Target, the acid stress protein IbaG from Chlamydiota: MSIILEIKKTLKCALPDSEIYILDPRNDQTHLEAIVISPLFINLSLVKQHRIVMQPLNEHFKEGLHALALKTYTPDEWKKRQKDGD

Starting binder, a nanobody: QVQLQESGGGTVQPGGSLKLSCSAAPESGSSIFRMGWFRQAPGQEREFVAGIDWDDGSAYYADSVKGRFTISRDNAMNAVYLQMNSVKAEDTAVYYCAALFLRYDDGEYVWKWYWGQGTQVTVSS

Here is the predicted structure of the unmutated complex.
């Protein structure tokens, strides 16, 4: 299973009501970008949102992941971003 | 720029012990989230050995080393240690220190995994 699919699976298990987008802009499977949208992020600081995402990903040390640029949104923030940035 | 410095590798007899060390020199604005050890034997894929979460000290081990290896940390020194006991021929590998850092770069939060250069452990008579 690819590292992208493994990360999606891990996050979906930990955050079942989330939307998860994982991009590999370098096509190297080691420098990834992720967008995670979850209602669990409502009223949480950005740092707390990031910790929620990163805790289940600890085991991906073994998968050779080098960098993850992470963006987190509530569903409402994501909806607004889609309209404004179309 | 984050630097990981490993030490403690060498040759050890089967059933013997060895202790690996790794220290991190973090850049300003970076914080350690987790450190650990991976290993790679010739012709094999790199595999997880042990890891430790920096906030609460929770330790995790691969099944192949449980009960024989112990990971520990020193927060003041930004260091992680791997105590290898009851070593086996199968433990022969290059051992890599790994660290997960959080960095704020140009308005973005980036989680980065860094690797050391590796230290050779050889288990032989």
């Amino acid at each position: 299973m690819s590292i992208i699919l493994e990360i999606k699976k891990t996050l979906k298990c930990a955050l079942p009501d989330s939307e998860i987008y994982i991009l590999d802009p370098r096509n190297d499977q080691t420098h990834l970008e992720a967008i995670v949208i979850s209602p669990l992020f409502i009223n949480l600081s950005l740092v707390k949102q990031h910790r929620i995402v990163m805790q289940p990903l600890n085991e991906h040390f073994k998968e050779g992941l080098h960098a993850l640029a992470l963006k987190t949104y509530t569903p409402d923030e994501w909806k607004k971003r889609q309209k404004d940035g179309d | 720029q984050v630097q990981l410095q490993e030490s403690g590798g060498g040759t050890v007899q089967p059933g013997g012990s060895l202790k690996l060390s790794c220290s991190a020199a973090p850049e300003s604005g970076s914080s350690i989230f987790r450190m650990g050890w991976f290993r790679q034997a010739p012709g094999q894929e790199r595999e997880f050995v042990a890891g430790i979460d920096w906030d609460d000290g929770s330790a995790y081990y691969a099944d192949s080393v449980k009960g024989r290896f112990t990971i520990s940390r020193d927060n003041a020194m930004n260091a992680v240690y791997l105590q290898m006991n009851s070593v086996k021929a199968e433990d022969t590998a290059v051992y890599y220190c790994a660290a997960l850092f959080l960095r704020y770069d140009d308005g973005e939060y980036v989680w980065k995994w860094y690797w050391g250069q590796g230290t050779q452990v050889t288990v032989s008579s």

The site on IbaG combines a helical face, running from L46 to K62, with a loop at L65 and H66 and a strand from A67 to K71. The nanobody's CDR3 lies along this loop and strand, where binder Y109, W111 and W113 form backbone hydrogen bonds with target L70, L68 and H66, respectively.

All structures and outcomes here are computed predictions, not laboratory measurements. Substitutions are always in the binder, and numbering is sequential along each chain, not by an antibody scheme.

## Mutant 1

What happens when F33S, R34Y and V110A are made together? The mutant ranks worse than the start. Binder R34 originally rests against target N58 and F61, V110 meets target A69, and F33 grazes target M54 and N58. Shrinking two side chains may cost packing, but the mutant cannot be placed reliably, so its contacts are unknown.

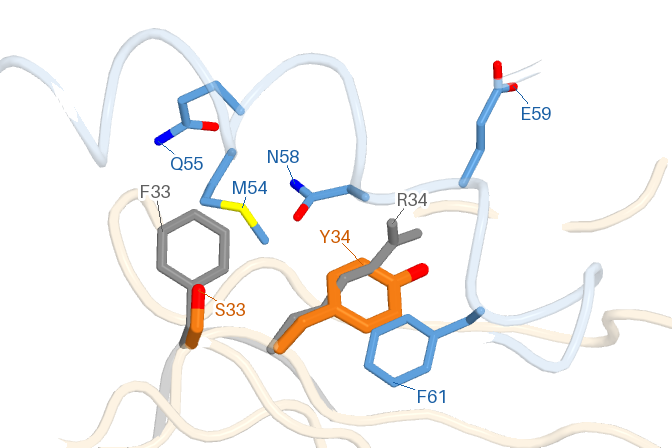
R34Y and F33S laid onto the earlier pose near target M54, N58 and F61, with old side chains gray, new ones orange and target residues blue. Here and below, any dashes link polar atoms that lie close in one sampled model; the text follows the consensus of the predictions, so the two can differ.

## Mutant 2

How do F33H, D53Q and W113Q fare? Their predicted effect is negative, and no clear binding arrangement emerges. Binder W113 spreads its ring over target M54, F61, L65, A67 and L68. A polar glutamine plausibly covers this greasy patch poorly, though the other substitutions may contribute.

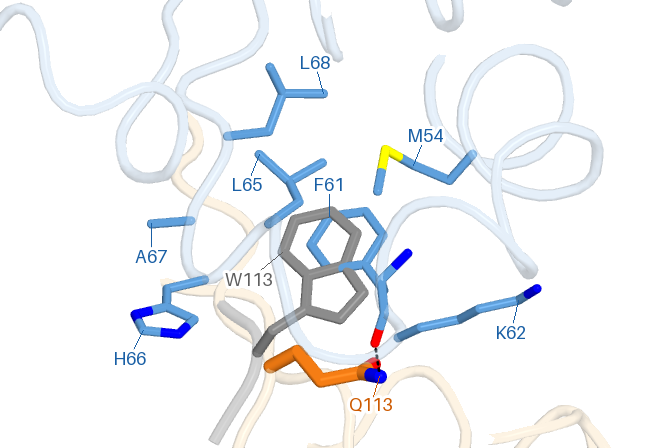
W113Q beside target M54, F61, L65 and L68.

## Mutant 3

What if F33H comes with D53R and A99Y instead? By the model, this mutant is less likely to bind. Binder F33 and D53 only brush the target helix, and A99 makes no lasting contact. With the mutant's placement uncertain, the contacts do not explain the loss.

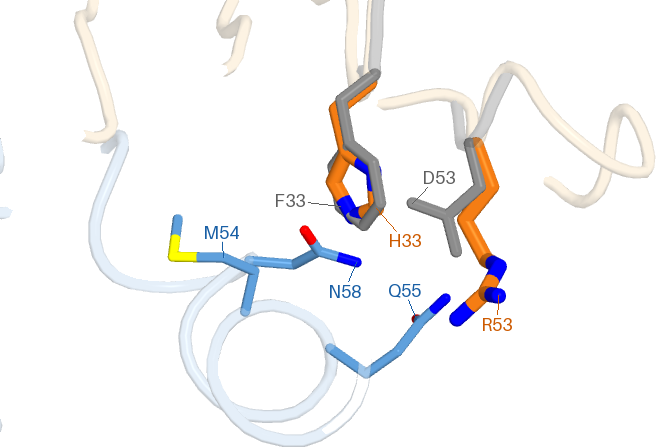
F33H and D53R overlaid on the earlier pose near target M54, Q55 and N58.

## Mutant 4

Where do A99G, L100F and Y109W, all in CDR3, leave the design? It ranks worse and has no dependable pose. Binder L100 touches target F61, while Y109 lies against target L46 and H50. Larger rings might crowd these spots, and glycine might loosen the loop.

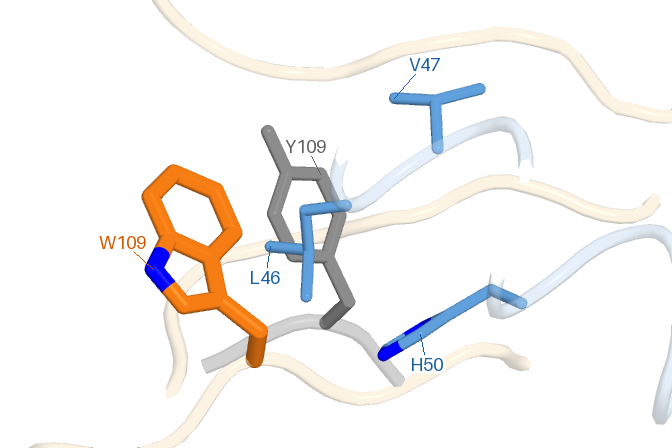
Y109W beside target L46, V47 and H50.

## Mutant 5

What follows from D53Y, E108D and W111V? The combination is computed to be unfavorable, leaving the complex unresolved. Binder W111 hydrogen bonds to target H50 and nestles against target M54 and L70. Valine offers neither that bond nor that bulk, and the shorter aspartate may strain the salt bridge from binder position 108 to target K71.

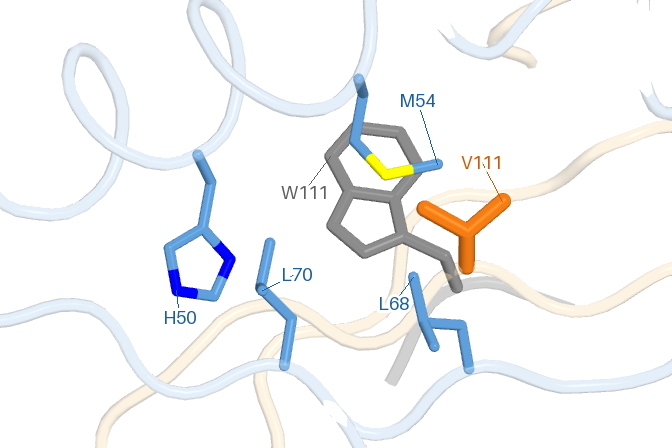
W111V overlaid on the earlier pose among target H50, M54, L68 and L70.

## Mutant 6

How does the design respond to R34Y, V110R and W113L? It becomes less likely to bind, according to the model, which finds no convincing placement. Leucine keeps binder position 113 hydrophobic but probably covers less of the patch around target F61. V110R also puts a long, charged side chain where valine meets target A69.

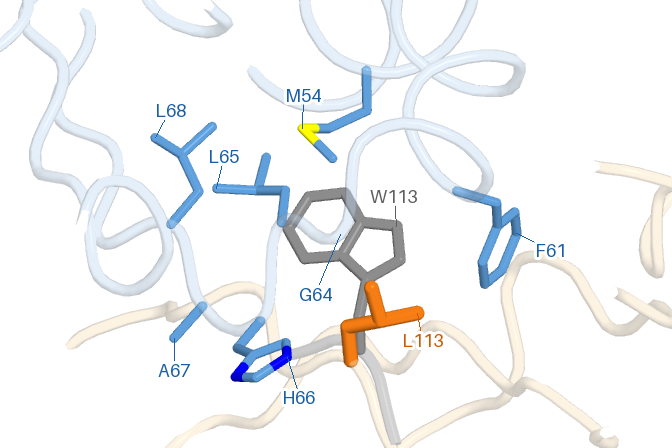
W113L overlaid on the earlier pose near target M54, F61, L65 and L68.

## Mutant 7

What about F33P, R34N and L100I? The mutant ranks worse, so the start remains the best design so far. Binder R34 and L100 both lean on target F61, and replacing them may disturb that packing, while proline could reshape CDR1. The new geometry is too uncertain to tell.

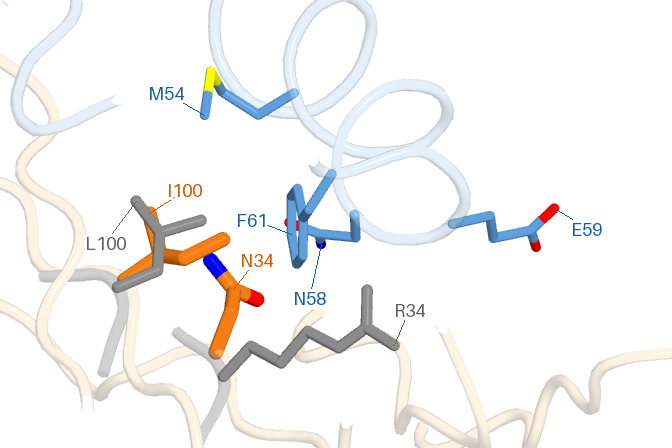
R34N and L100I near target M54, N58 and F61.

## Mutant 8

What do D53L, E108T and W111Y do together? The mutant ranks far better and becomes the best design so far, carrying all three forward. Binder Y111 preserves what tryptophan does: a hydrogen bond to target H50, packing with target H50, M54 and L70, and backbone pairing with target L68.

Binder T108 trades the salt bridge with target K71 for packing against target A69 and K71, and L53 now skims target R51. Elsewhere, binder E45 and D56 gain salt bridges to target K62 and R51, respectively, and W113 adds a hydrogen bond to target H66. The gain may reflect a better overall fit, and no single substitution can take the credit.

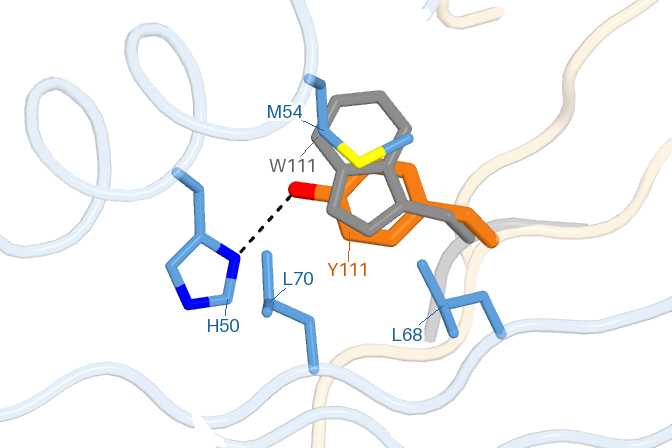
W111Y among target H50, M54, L68 and L70.

## Mutant 9

What if Y111W restores the tryptophan, alongside R34L and D55I? The predicted effect is strongly negative, with no trustworthy pose. In the best design so far, binder R34 hydrogen bonds to the backbone of target M54, and D55 forms a salt bridge with target R51. Neither hydrophobic replacement can do the same. Since tryptophan fits in the starting design, these losses are plausible contributors.

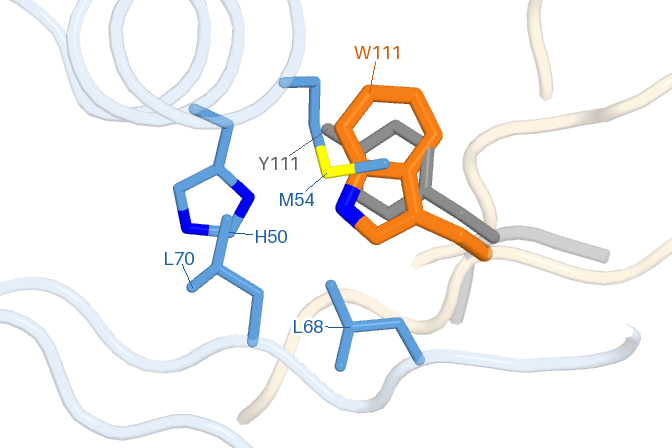
Y111W beside target H50, M54, L68 and L70.

## Mutant 10

How do D55N, L100I and Y111L compare with the best design so far? They rank far worse, and the binder's position becomes uncertain. Asparagine lacks the charge that pairs with target R51, and leucine cannot hydrogen bond to target H50. Either may matter more than the change to binder L100, which only grazes target M54.

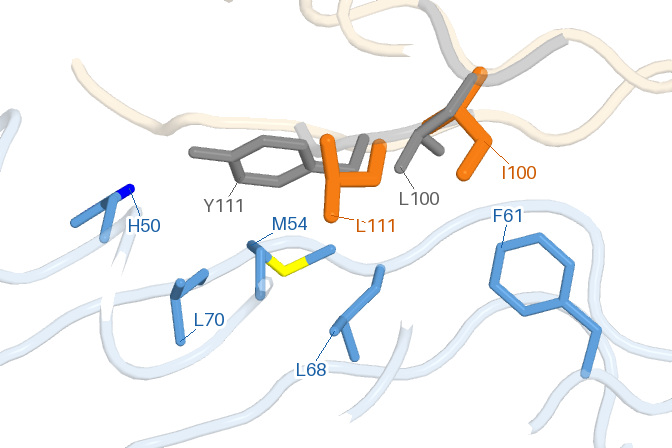
Y111L and L100I overlaid on the earlier pose near target H50, M54, F61 and L70.

## Mutant 11

What is the effect of Y60Q, L100V and Y111F? It is computed to be unfavorable. Binder F111 keeps the ring packing and backbone pairing but loses the hydrogen bond to target H50, suggesting that the tyrosine hydroxyl is useful. The comparison is imperfect, because binder V100 also loses a faint contact with target M54, and Q60 brushes target Q55 instead of N58 and E59.

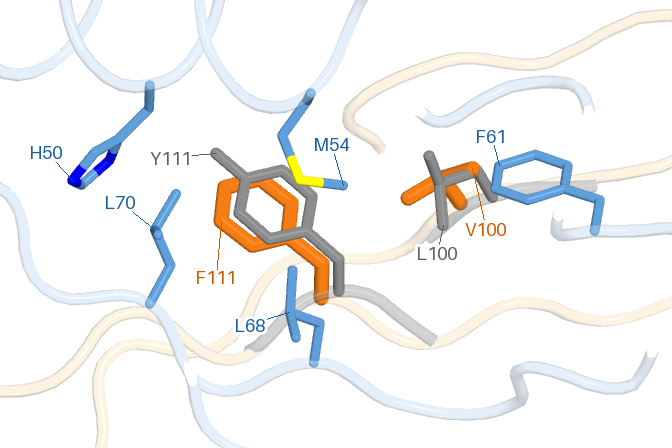
Y111F and L100V near target H50, M54, F61 and L70.

## Mutant 12

Which way do D56E, Y109K and K112Q move the design? By the model, it is less likely to bind. Binder E56 retains the salt bridge to target R51, and Q112 settles against target A67. Binder K109 keeps its backbone bond but loses tyrosine's contact with target L46, a plausible cost of replacing a ring with a flexible, charged chain.

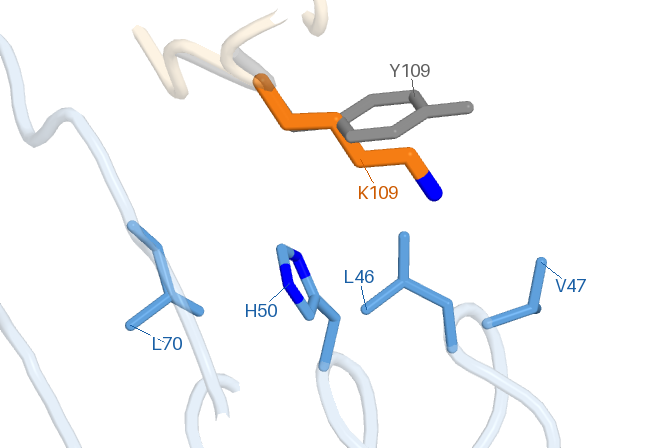
Y109K beside target L46, H50 and L70.

## Mutant 13

What comes of F33I, L53I and Y111S? The mutant ranks far worse and cannot be positioned with confidence. Serine has a hydroxyl but is probably too short to reach target H50 or fill the space by target M54 and L70. The binder also gives up the F33 ring, which sits against target M54.

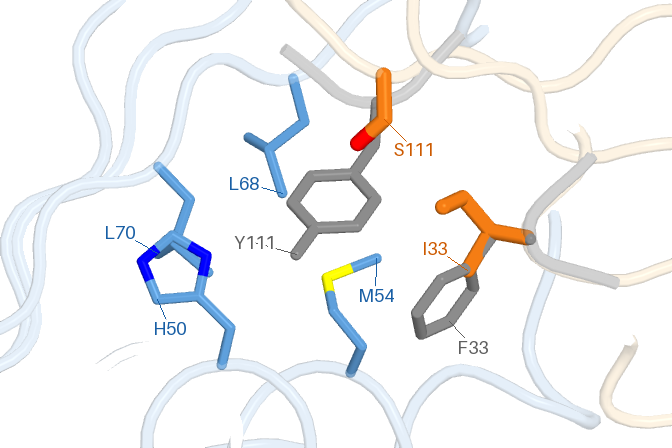
Y111S and F33I overlaid on the earlier pose near target H50, M54 and L70.

## Mutant 14

How does the set F33L, Y60R and Y109L perform? Its predicted effect is negative. Binder L109 still meets target L46 and H50, and W115 gains contact with target K62. However, binder L33 and R60 have no stable target contact, and D56 loses its salt bridge to target R51, so the cost may lie away from position 109.

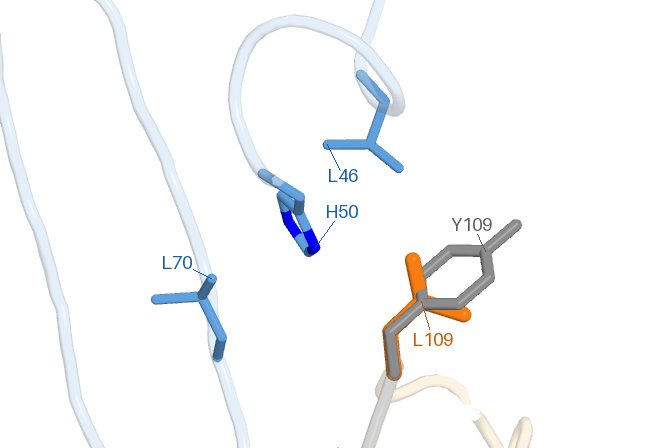
Y109L beside target L46, H50 and L70.

## Mutant 15

What does F33Y do alone? It is computed to be favorable and joins the best design so far. Binder Y33 lies against target M54 just as phenylalanine does. The gain belongs to this substitution, though the contacts do not show why the added hydroxyl helps.

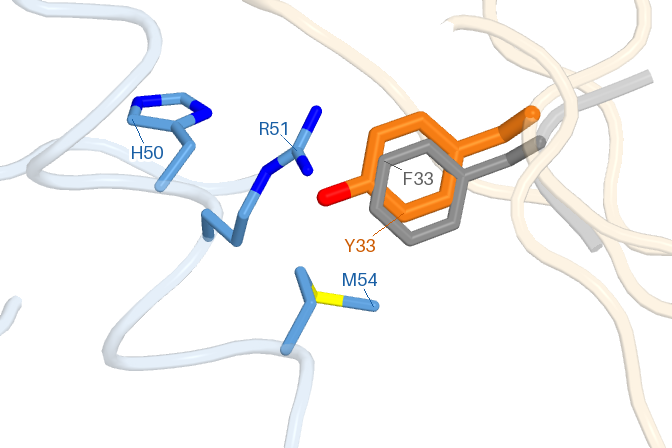
F33Y near target H50, R51 and M54.

## Mutant 16

What happens on adding S28P, R34M and F101I? The mutant ranks better, and all three are kept. Binder M34 rests against target N58, where arginine made a hydrogen bond. The pose shifts, so that binder Y33 now touches and hydrogen bonds to target N58, and binder F48 reaches target K62.

In exchange, binder T108 leaves target A69, and W113 leaves target M54 and L65. Binder positions 28 and 101 have no lasting target contact before or after, but could influence loop shape, so the credit cannot be divided.

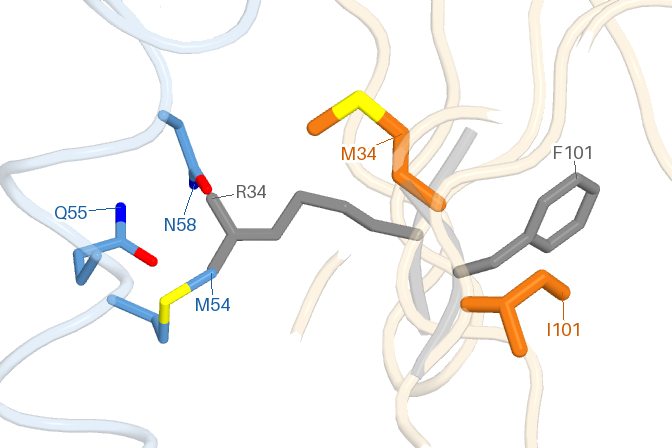
R34M and F101I with target M54, Q55 and N58.

## The resulting design

Mutant 16 is the best overall and ranks far better than the start, with a confidently predicted interface. It carries S28P, F33Y, R34M, D53L, F101I, E108T and W111Y.

Its sequence is: QVQLQESGGGTVQPGGSLKLSCSAAPEPGSSIYMMGWFRQAPGQEREFVAGILWDDGSAYYADSVKGRFTISRDNAMNAVYLQMNSVKAEDTAVYYCAALILRYDDGTYVYKWYWGQGTQVTVSS

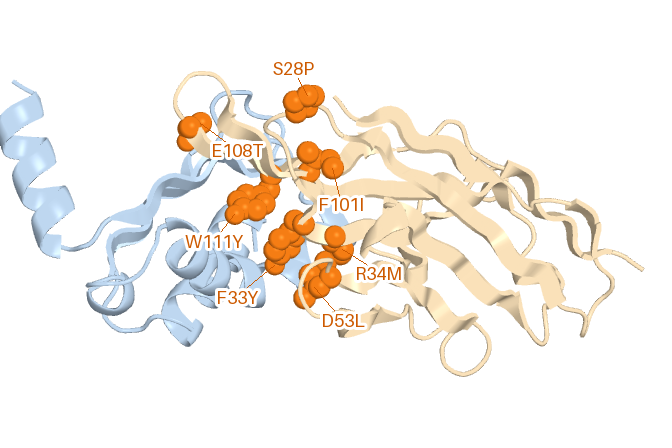
The final complex, with the target pale blue, the binder pale orange and side chains that differ from the start as orange spheres.

## What IbaG wants from a binder

The predictions favor a CDR3 whose positions 109, 111 and 113 pair with the backbone of target L70, L68 and H66 while presenting aromatic side chains. Tyrosine suits position 111, apparently because it combines a ring against target M54 and L70 with a hydrogen bond to target H50. Binder Y109 covers target L46 and H50, and W113 covers target F61 and H66, supported by hydrophobic V110 against target A69 and L100 against target F61.

Along the helical face, the predictions favor tyrosine at binder position 33, the only substitution tested alone, facing target M54 and N58. The best design also places methionine at 34 against target N58 and keeps an acidic residue at 55 opposite target R51.

They disfavor designs that lose the ring or hydrogen bond at binder position 111, shrink W113, put lysine at 109 or remove the charge at 55. Each of these cautions is inferred from mutants with several substitutions, so it applies most firmly to the combinations tried.